# Nanobody variants against an anti-sigma factor antagonist

Target, an anti-sigma factor antagonist from Alphaproteobacteria: MNHNKRFSMKYAIDSTPEKIYITIEGRLTYTDYNTFNYITNAIGEYDNQQCVIDLAEVDFIDSAGLGMLLLARDKVSKNKGQIIIKSPQGQVNKMLELSKFDTIFLIER

Starting nanobody, numbered sequentially along the chain: QVQLQESGGGLVQAGGSLRLSCAASGSISSSNIMGWYRQAPGKQREFVAISAGGISPPAGSVKGRFTISRDNAKNTVYLQMNSLEPEDTAVYYCNVTRRSEAYWGQGTQVTVSA

Folding the sequences together gives this model.
Amino acid sequence: MNHNKRFSMKYAIDSTPEKIYITIEGRLTYTDYNTFNYITNAIGEYDNQQCVIDLAEVDFIDSAGLGMLLLARDKVSKNKGQIIIKSPQGQVNKMLELSKFDTIFLIER
Amino acid sequence: QVQLQESGGGLVQAGGSLRLSCAASGSISSSNIMGWYRQAPGKQREFVAISAGGISPPAGSVKGRFTISRDNAKNTVYLQMNSLEPEDTAVYYCNVTRRSEAYWGQGTQVTVSA
């Protein structure tokens, strides 16, 4: 661990057979890719599980972050689940709009 | 209903370049999200680049070395890969994502030798 670098992303997962709720804080960028893999590994344990990704505390997303959301969507779909993006703010919301993610995700604002 | 065929992979020396192509057949619109992903042996599939809504933001892992482009008349997306390094060795996959579906190609192998 680099002593002087801050962590870019924190997360919490609350999972039941019916619903997996993922809260993300900070930034969702390329440097968070390995951390995000723990999240995608938690997705798909149960069929038909609803997946919520709560972005209320995320203040920045880049193209890799968008790609990570697409990978999560793909995994949820393979298990016949439903994915919801919740509460994107500021730059994150704008990036989702510009990339047309509102046409392929259910986004609850 | 969409079939994706990647091509352009191969063996290349470090520092070299390759151009990957992904041709889509079937019903595809310019508003669909297209992208490139890669998977090295023993690793999970990793995002490389996206072309969405006229946006092609740079991928952090390959910033400055890889460029995505799209030819809508040919239903084809390209990945120009410059300054290749051995760690770029992977199978590269094309993806098309829609509201209710995602389609993946079969993959094309890229091998970068030292």
């Amino acid at each position: 661990m680099n002593h002087n670098k801050r962590f870019s992303m924190k997360y919490a997962i609350d999972s039941t057979p019916e619903k997996i709720y993922i809260t993300i804080e900070g930034r969702l960028t390329y440097t968070d890719y390995n951390t995000f893999n723990y999240i995608t590994n938690a997705i798909g344990e149960y069929d038909n599980q609803q997946c919520v990704i709560d972005l209320a505390e995320v203040d920045f997303i880049d193209s890799a972050g968008l790609g990570m959301l697409l990978l999560a969507r793909d995994k949820v779909s393979k298990n016949k689940g439903q994915i919801i993006i919740k509460s994107p703010q500021g730059q994150v919301n704008k990036m989702l709009e510009l990339s047309k993610f509102d046409t392929i995700f259910l986004i609850e604002r | 209903q969409v079939q994706l065929q990647e091509s352009g992979g191969g063996l290349v020396q470090a520092g070299g370049s390759l151009r990957l192509s992904c041709a889509a057949s079937g019903s595809i619109s310019s508003s669909n999200i297209m992208g490139w992903y890669r998977q090295a042996p023993g690793k999970q599939r990793e995002f490389v680049a996206i072309s969405a809504g006229g946006i092609s933001p740079p991928a952090g892992s390959v910033k400055g070395r890889f460029t995505i482009s799209r030819d809508n008349a040919k239903n084809t997306v390209y990945l120009q890969m410059n300054s290749l390094e051995p760690e770029d060795t992977a199978v590269y996959y094309c993806n098309v994502t829609r509201r209710s579906e995602a389609y993946w190609g079969q993959g094309t192998q890229v091998t970068v030798s030292a």

All structures here were computed, and every statement about binding was inferred from them rather than measured.

## The CDR1 and CDR2 contacts

The first mutant carried I33L in CDR1, where the nanobody's Ile33 packed against target Phe101 and Ile104. The modeled complex suggested that I33L loosened binding relative to the starting design. No reliable pose emerged, and the change was dropped. Leucine is as large and as hydrophobic as isoleucine but branches one carbon farther out, so shape probably mattered here.

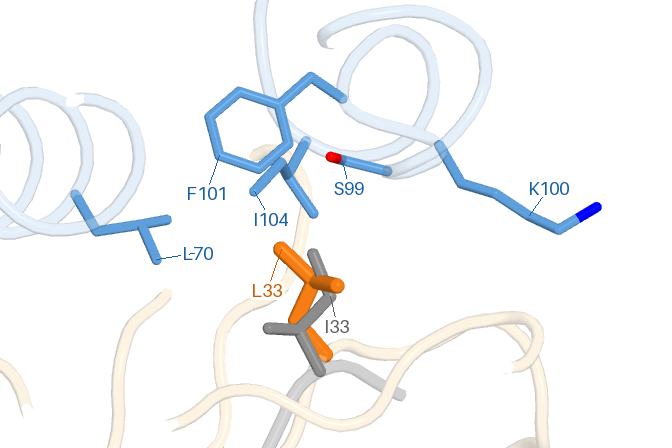
I33L near target Phe101 and Ile104, with the old side chain in gray, the new one in orange and target residues in blue. The close-ups each come from a single predicted structure, whose polar contacts are dashed; the description keeps to bonds found in a majority of the models.

P57D replaced a CDR2 proline that rested against target Ser63. Per the model, it probably boosted affinity by a wide margin, and this mutant became the best design so far. Asp57 still touched Ser63, while the nanobody's Gly54 gained a backbone-to-backbone hydrogen bond with target Leu98 and its Ile55 reached target Met95. Removing the rigid proline ring may have let the loop settle against the target, with a short polar side chain suiting the neighboring serine.

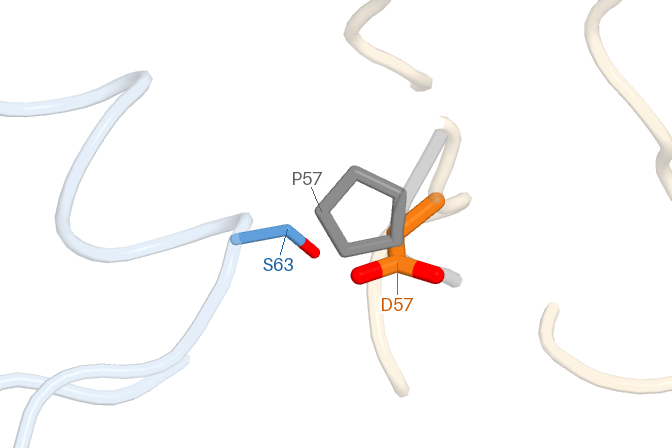
P57D beside target Ser63.

The next mutant paired I33Y with A52P. The nanobody's Ile33 had contacted target Phe101 and Ile104, and its Ala52, in CDR2, had contacted target Ser99. This variant was predicted to bind far less avidly than the best design so far. Its placement on the target was uncertain. Tyrosine could have crowded the hydrophobic patch, or proline could have distorted CDR2, but the two effects could not be separated.

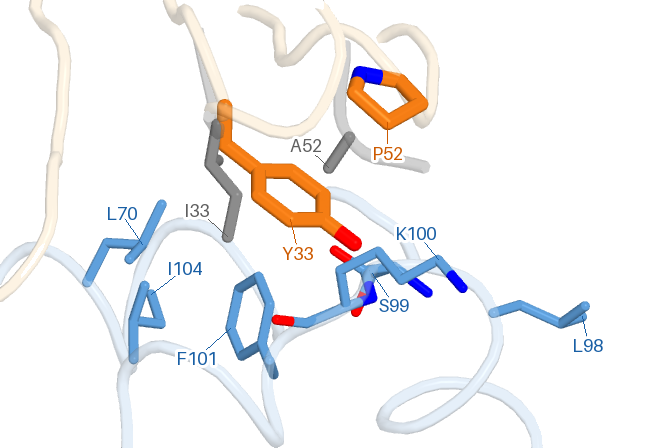
I33Y and A52P laid onto the earlier design's pose, near target Ser99, Phe101 and Ile104.

I55F put an aromatic ring in place of the CDR2 isoleucine that lay against target Met95, Leu98 and Ser99. Swapping it in left the nanobody a weaker predicted binder. Phe55 kept Met95 but traded the other two partners for target Ser63 and Leu66, and the hydrogen bond from nanobody Gly54 to target Leu98 disappeared. The ring apparently needed a different space and drew the loop away from Leu98.

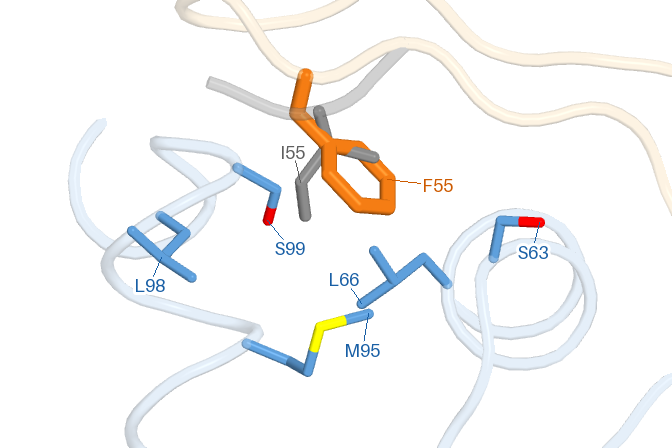
I55F among target Ser63, Leu66, Met95, Leu98 and Ser99.

S31I in CDR1 came together with G53W in CDR2. The nanobody's Ser31 had only grazed target Lys100, and its Gly53 had lightly brushed target Leu98, Ser99 and Lys100. The computed verdict on the pair was strongly destabilizing for binding. Ile31 found no steady partner. Trp53 packed on Lys100, but nanobody Gly54 and Ile55 both lost their hold on target Leu98. A bulky residue may have displaced CDR2, although neither change was tested alone.

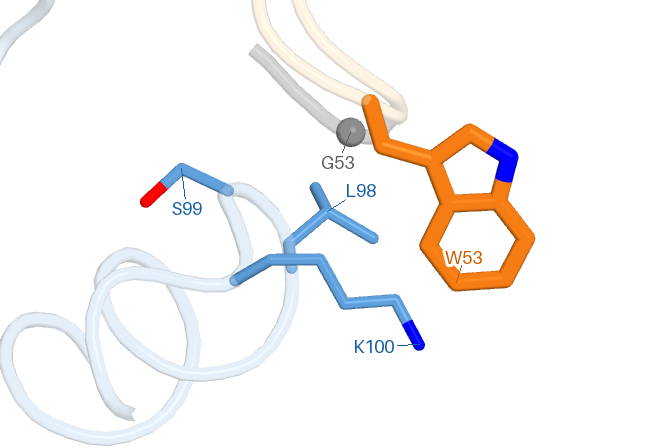
G53W near target Leu98, Ser99 and Lys100.

I50L and P58M were made together in CDR2, where Ile50 packed against target Phe101 and the backbone of Pro58 hydrogen-bonded to target Ser63. The modeling suggested that the pair greatly loosened binding compared with the best design so far. The mutant had no dependable pose. Altered branching beside Phe101 or a long, flexible side chain near Ser63 could have been responsible.

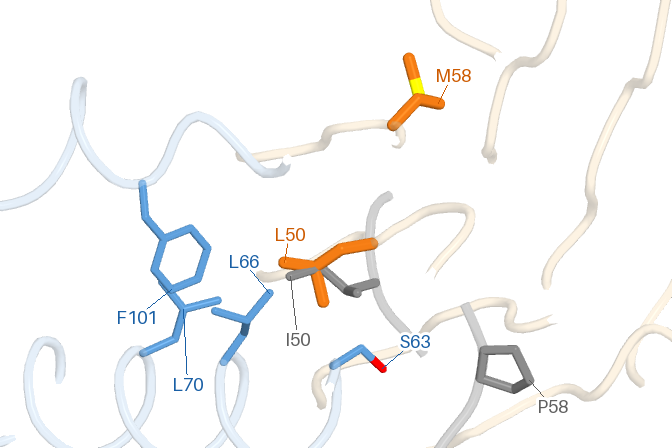
I50L and P58M near target Ser63, Leu66, Leu70 and Phe101.

I33L was then made in the Asp57 background, again replacing the isoleucine that met target Phe101 and Ile104. Per the model, it probably lowered affinity. This time there was a pose to inspect: Leu33 kept both partners and added target Leu70, and nanobody Asp57 gained a hydrogen bond to target Ser63. However, nanobody Ile50 lost its contact with Phe101. Leucine seemed to disturb the way positions 33 and 50 shared that ring, at a cost the added contacts did not repay.

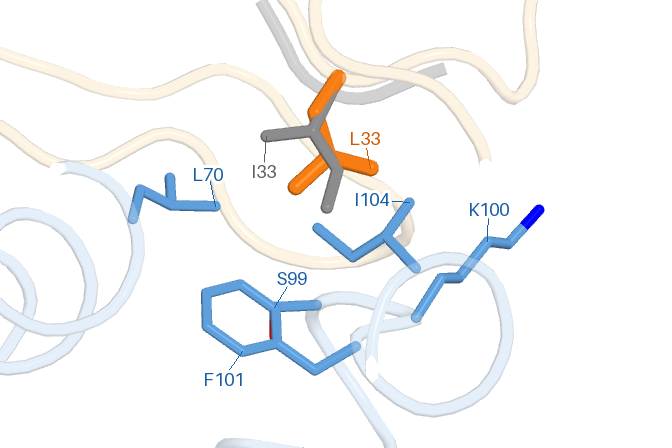
I33L among target Leu70, Phe101 and Ile104.

## Around target Ser63 and the neighboring hydrophobic face

One mutant combined P58V in CDR2 with T97S in CDR3. Pro58 had bonded to target Ser63 through its backbone, and Thr97 had packed against target Leu70, Arg73 and Ile104. The variant was predicted to bind more avidly than the best design so far, and both changes were carried forward. Val58 preserved the backbone bond, while Ser97 touched its three neighbors only lightly. Elsewhere, the nanobody's framework Tyr37 gained contact with target Gly67, and its Arg99 with target Ile104. A freer CDR2 or a smaller residue at 97 may have allowed closer seating, but the credit could not be divided.

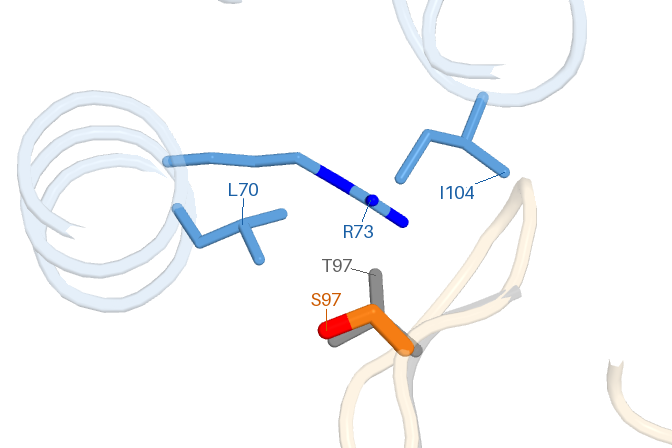
T97S near target Leu70, Arg73 and Ile104.

D57E lengthened the nanobody's acidic side chain next to target Ser63 by one carbon. The swap was expected to leave a much weaker binder. Glu57 still touched Ser63, and the only contact lost was between nanobody Tyr37 and target Gly67, which hardly explained so large a drop. Since the charge was unchanged, the site probably depended on aspartate's short reach.

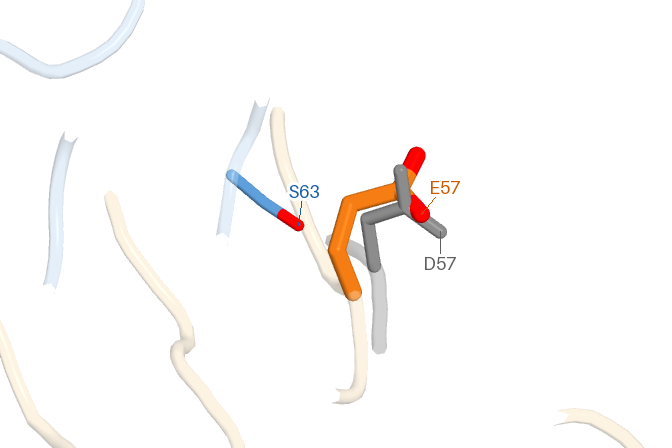
D57E beside target Ser63.

D57F exchanged the same aspartate, still against target Ser63, for a nonpolar ring. The predicted effect on binding was severely destabilizing, and the model could not place the mutant with confidence. Phenylalanine is much larger than aspartate and offers no polar group to a serine, so either property may have counted against it.

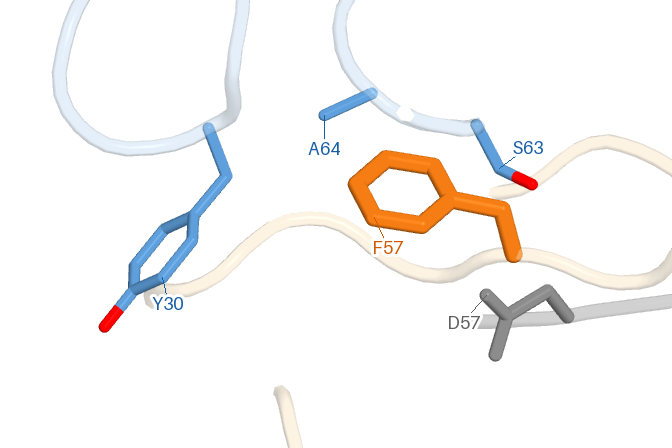
D57F near target Tyr30, Ser63 and Ala64.

I50S put a small polar residue where the nanobody's Ile50 packed against target Phe101. The model suggested a sharp loosening of binding relative to the best design so far. No well-defined pose resulted. Serine presumably left too little hydrophobic surface to cover the aromatic ring.

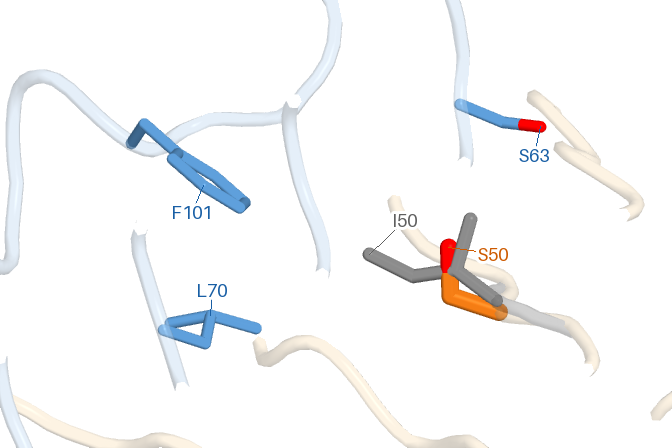
I50S laid onto the earlier design's pose, near target Ser63, Leu70 and Phe101.

A59N changed a CDR2 alanine that made only glancing contact with target Ser63. Per the model, it probably raised affinity, and the mutant became the best design so far. Asn59 lightly touched target Tyr30, Ser63 and Ala64, while the contacts of nanobody Tyr37 with target Gly67 and nanobody Arg99 with target Ile104 were lost. An amide may suit this partly polar edge, but the contacts did not clearly account for the gain.

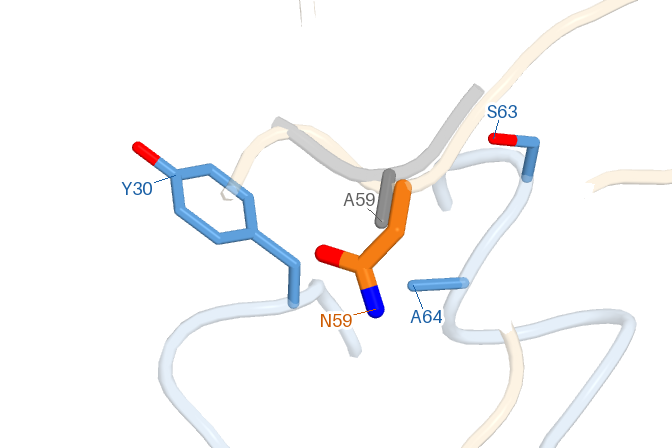
A59N near target Tyr30, Ser63 and Ala64.

## The target's Leu98 to Ile104 stretch and Arg73

I33D introduced a charge where the nanobody's isoleucine sat against target Phe101 and Ile104. This variant was predicted to bind much less avidly than the best design so far, and it lacked a trustworthy pose. A carboxylate pressed against those side chains would give up water without finding a polar partner, a likely reason for the loss.

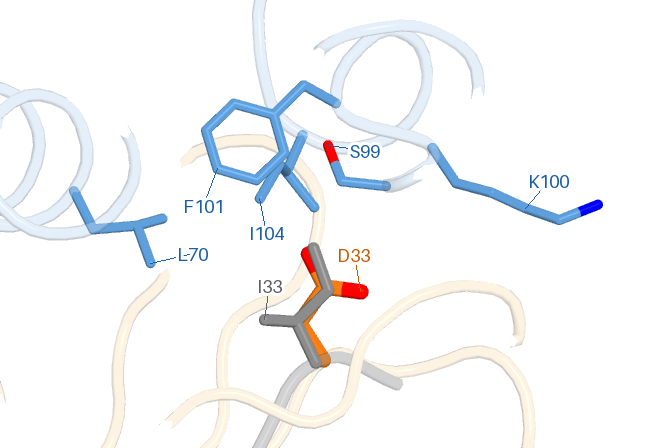
I33D near target Phe101 and Ile104.

A52G removed the nanobody methyl group that packed against target Ser99. Swapping in glycine left a far weaker binder in the model. Gly52 scarcely reached Ser99, and nanobody Ile50 lost contact with target Phe101. The methyl probably filled a small space and helped steady CDR2, which glycine would make more flexible.

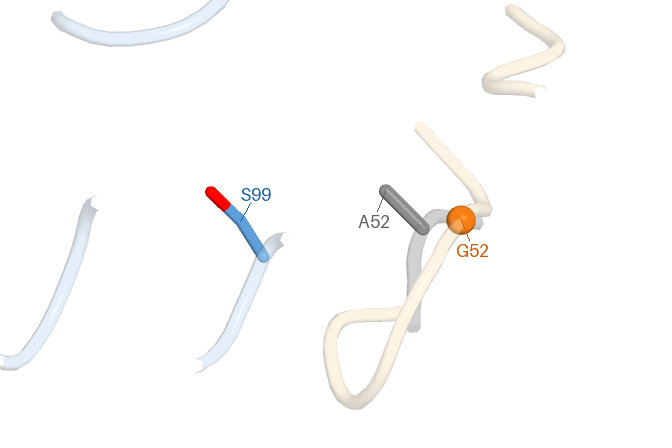
A52G beside target Ser99.

S100D placed an acid in CDR3, where the nanobody's Ser100 just brushed target Arg73. The computed verdict was roughly neutral for binding, and the change was not kept. Asp100 also met Arg73 only marginally. The opposite charges were probably too loosely associated to add anything.

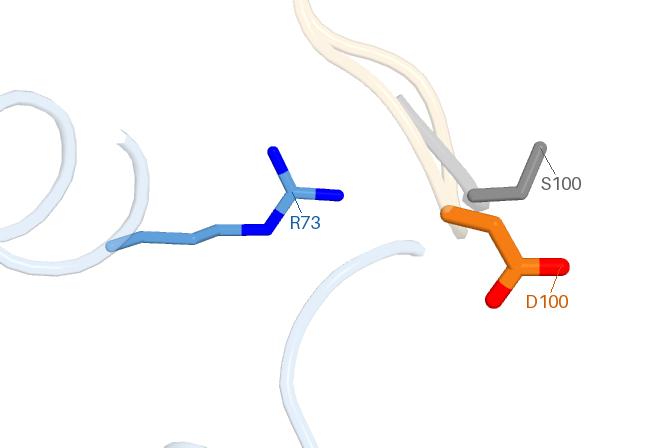
S100D near target Arg73.

G54I and D57Y enlarged two CDR2 residues at once. Gly54 had made the backbone hydrogen bond with target Leu98, and Asp57 had touched target Ser63. The modeling suggested much looser binding than for the best design so far, with no settled pose. Isoleucine may have resisted a backbone shape open to glycine, and tyrosine resembled the large residues already disfavored at 57. Either could have caused the drop.

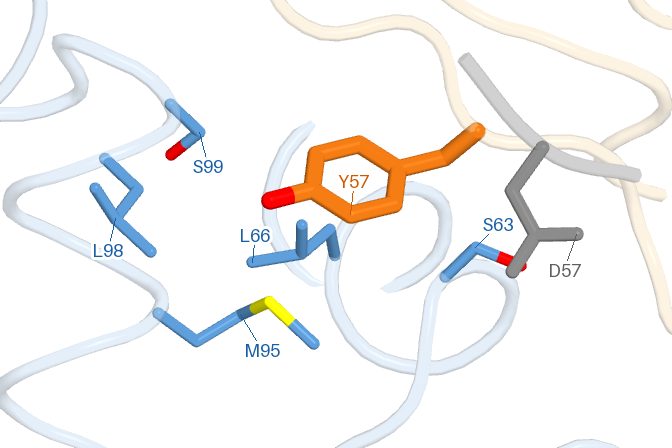
D57Y near target Ser63, Leu66, Met95, Leu98 and Ser99.

S97G removed the CDR3 side chain that lightly touched target Leu70, Arg73 and Ile104. Per the model, it probably lowered affinity substantially. Gly97 retained only a faint contact with Ile104, and the nanobody's framework Gln44 lost a backbone hydrogen bond to target Tyr33. Position 97 seemed to need at least a small side chain, perhaps to hold the base of CDR3 in shape.

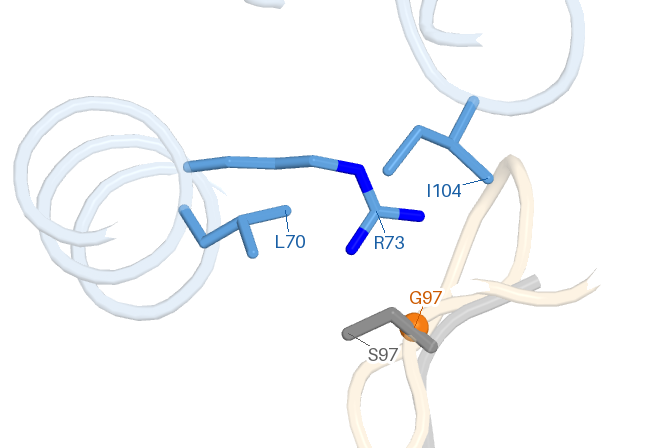
S97G near target Leu70, Arg73 and Ile104.

I33T substituted a smaller, more polar residue for the nanobody isoleucine against target Phe101 and Ile104. The variant was expected to bind far less avidly than the best design so far. Thr33 kept Ile104 but no longer packed on Phe101. Threonine branches at the same carbon as isoleucine, so branching alone was apparently insufficient without the length and hydrophobicity.

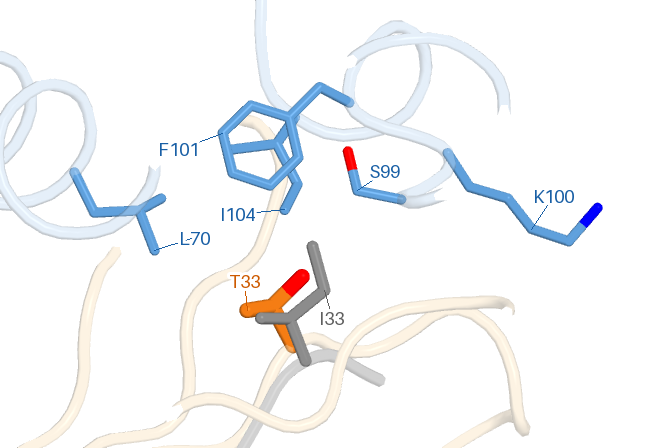
I33T near target Phe101 and Ile104.

## What the target wants from a binder

The best design overall carried P57D, P58V, A59N and T97S. It had a confidently modeled interface and was predicted to bind far better than the starting nanobody.

Final sequence: QVQLQESGGGLVQAGGSLRLSCAASGSISSSNIMGWYRQAPGKQREFVAISAGGISDVNGSVKGRFTISRDNAKNTVYLQMNSLEPEDTAVYYCNVSRRSEAYWGQGTQVTVSA

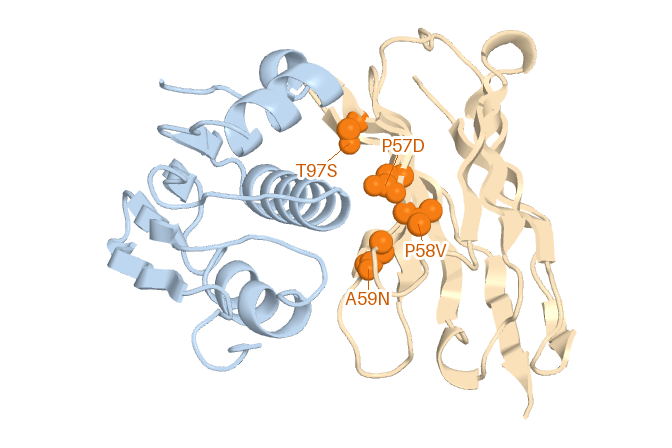
The whole final complex, with the target in pale blue, the nanobody in pale orange and the side chains that differ from the start as orange spheres.

The predictions favored closely fitted aliphatic side chains on the target's hydrophobic face: nanobody Ile33 against target Phe101 and Ile104, Ile50 against Phe101, and Ile55 against Met95, Leu98 and Ser99. They also favored small residues in the middle of CDR2, with Ala52 beside target Ser99, glycine at 53, and Gly54 bonded to the backbone of target Leu98. The evidence for both glycines came only from double mutants.

Near target Ser63, the model preferred a short acidic Asp57, which gave the clearest single gain, and a polar Asn59. Val58 kept the backbone bond to Ser63 and Ser97 was a small but sufficient side chain in CDR3, though these two were favored only as a pair.

The rest of the modeled interface was never varied. The backbones of nanobody Arg98 and Arg99 bonded to target Arg73. Nanobody Tyr37, Arg45 and Trp104 covered target Leu71, with Trp104 also bonding to target Asp74. Nanobody Phe47 lay over target Ser63, Ala64 and Gly67, Gln44 engaged target Tyr33, Asn37 and Asn41, Glu46 met target Tyr33, and Ser61 met target Tyr30.

The predictions argued against polar residues at nanobody positions 33 and 50, even leucine at 33, an aromatic ring at 55, longer or bulkier residues at 57, and glycine at 52 or 97. Throughout, new contacts tended not to pay when they came at the expense of the packing on target Phe101 or the backbone bond to target Leu98.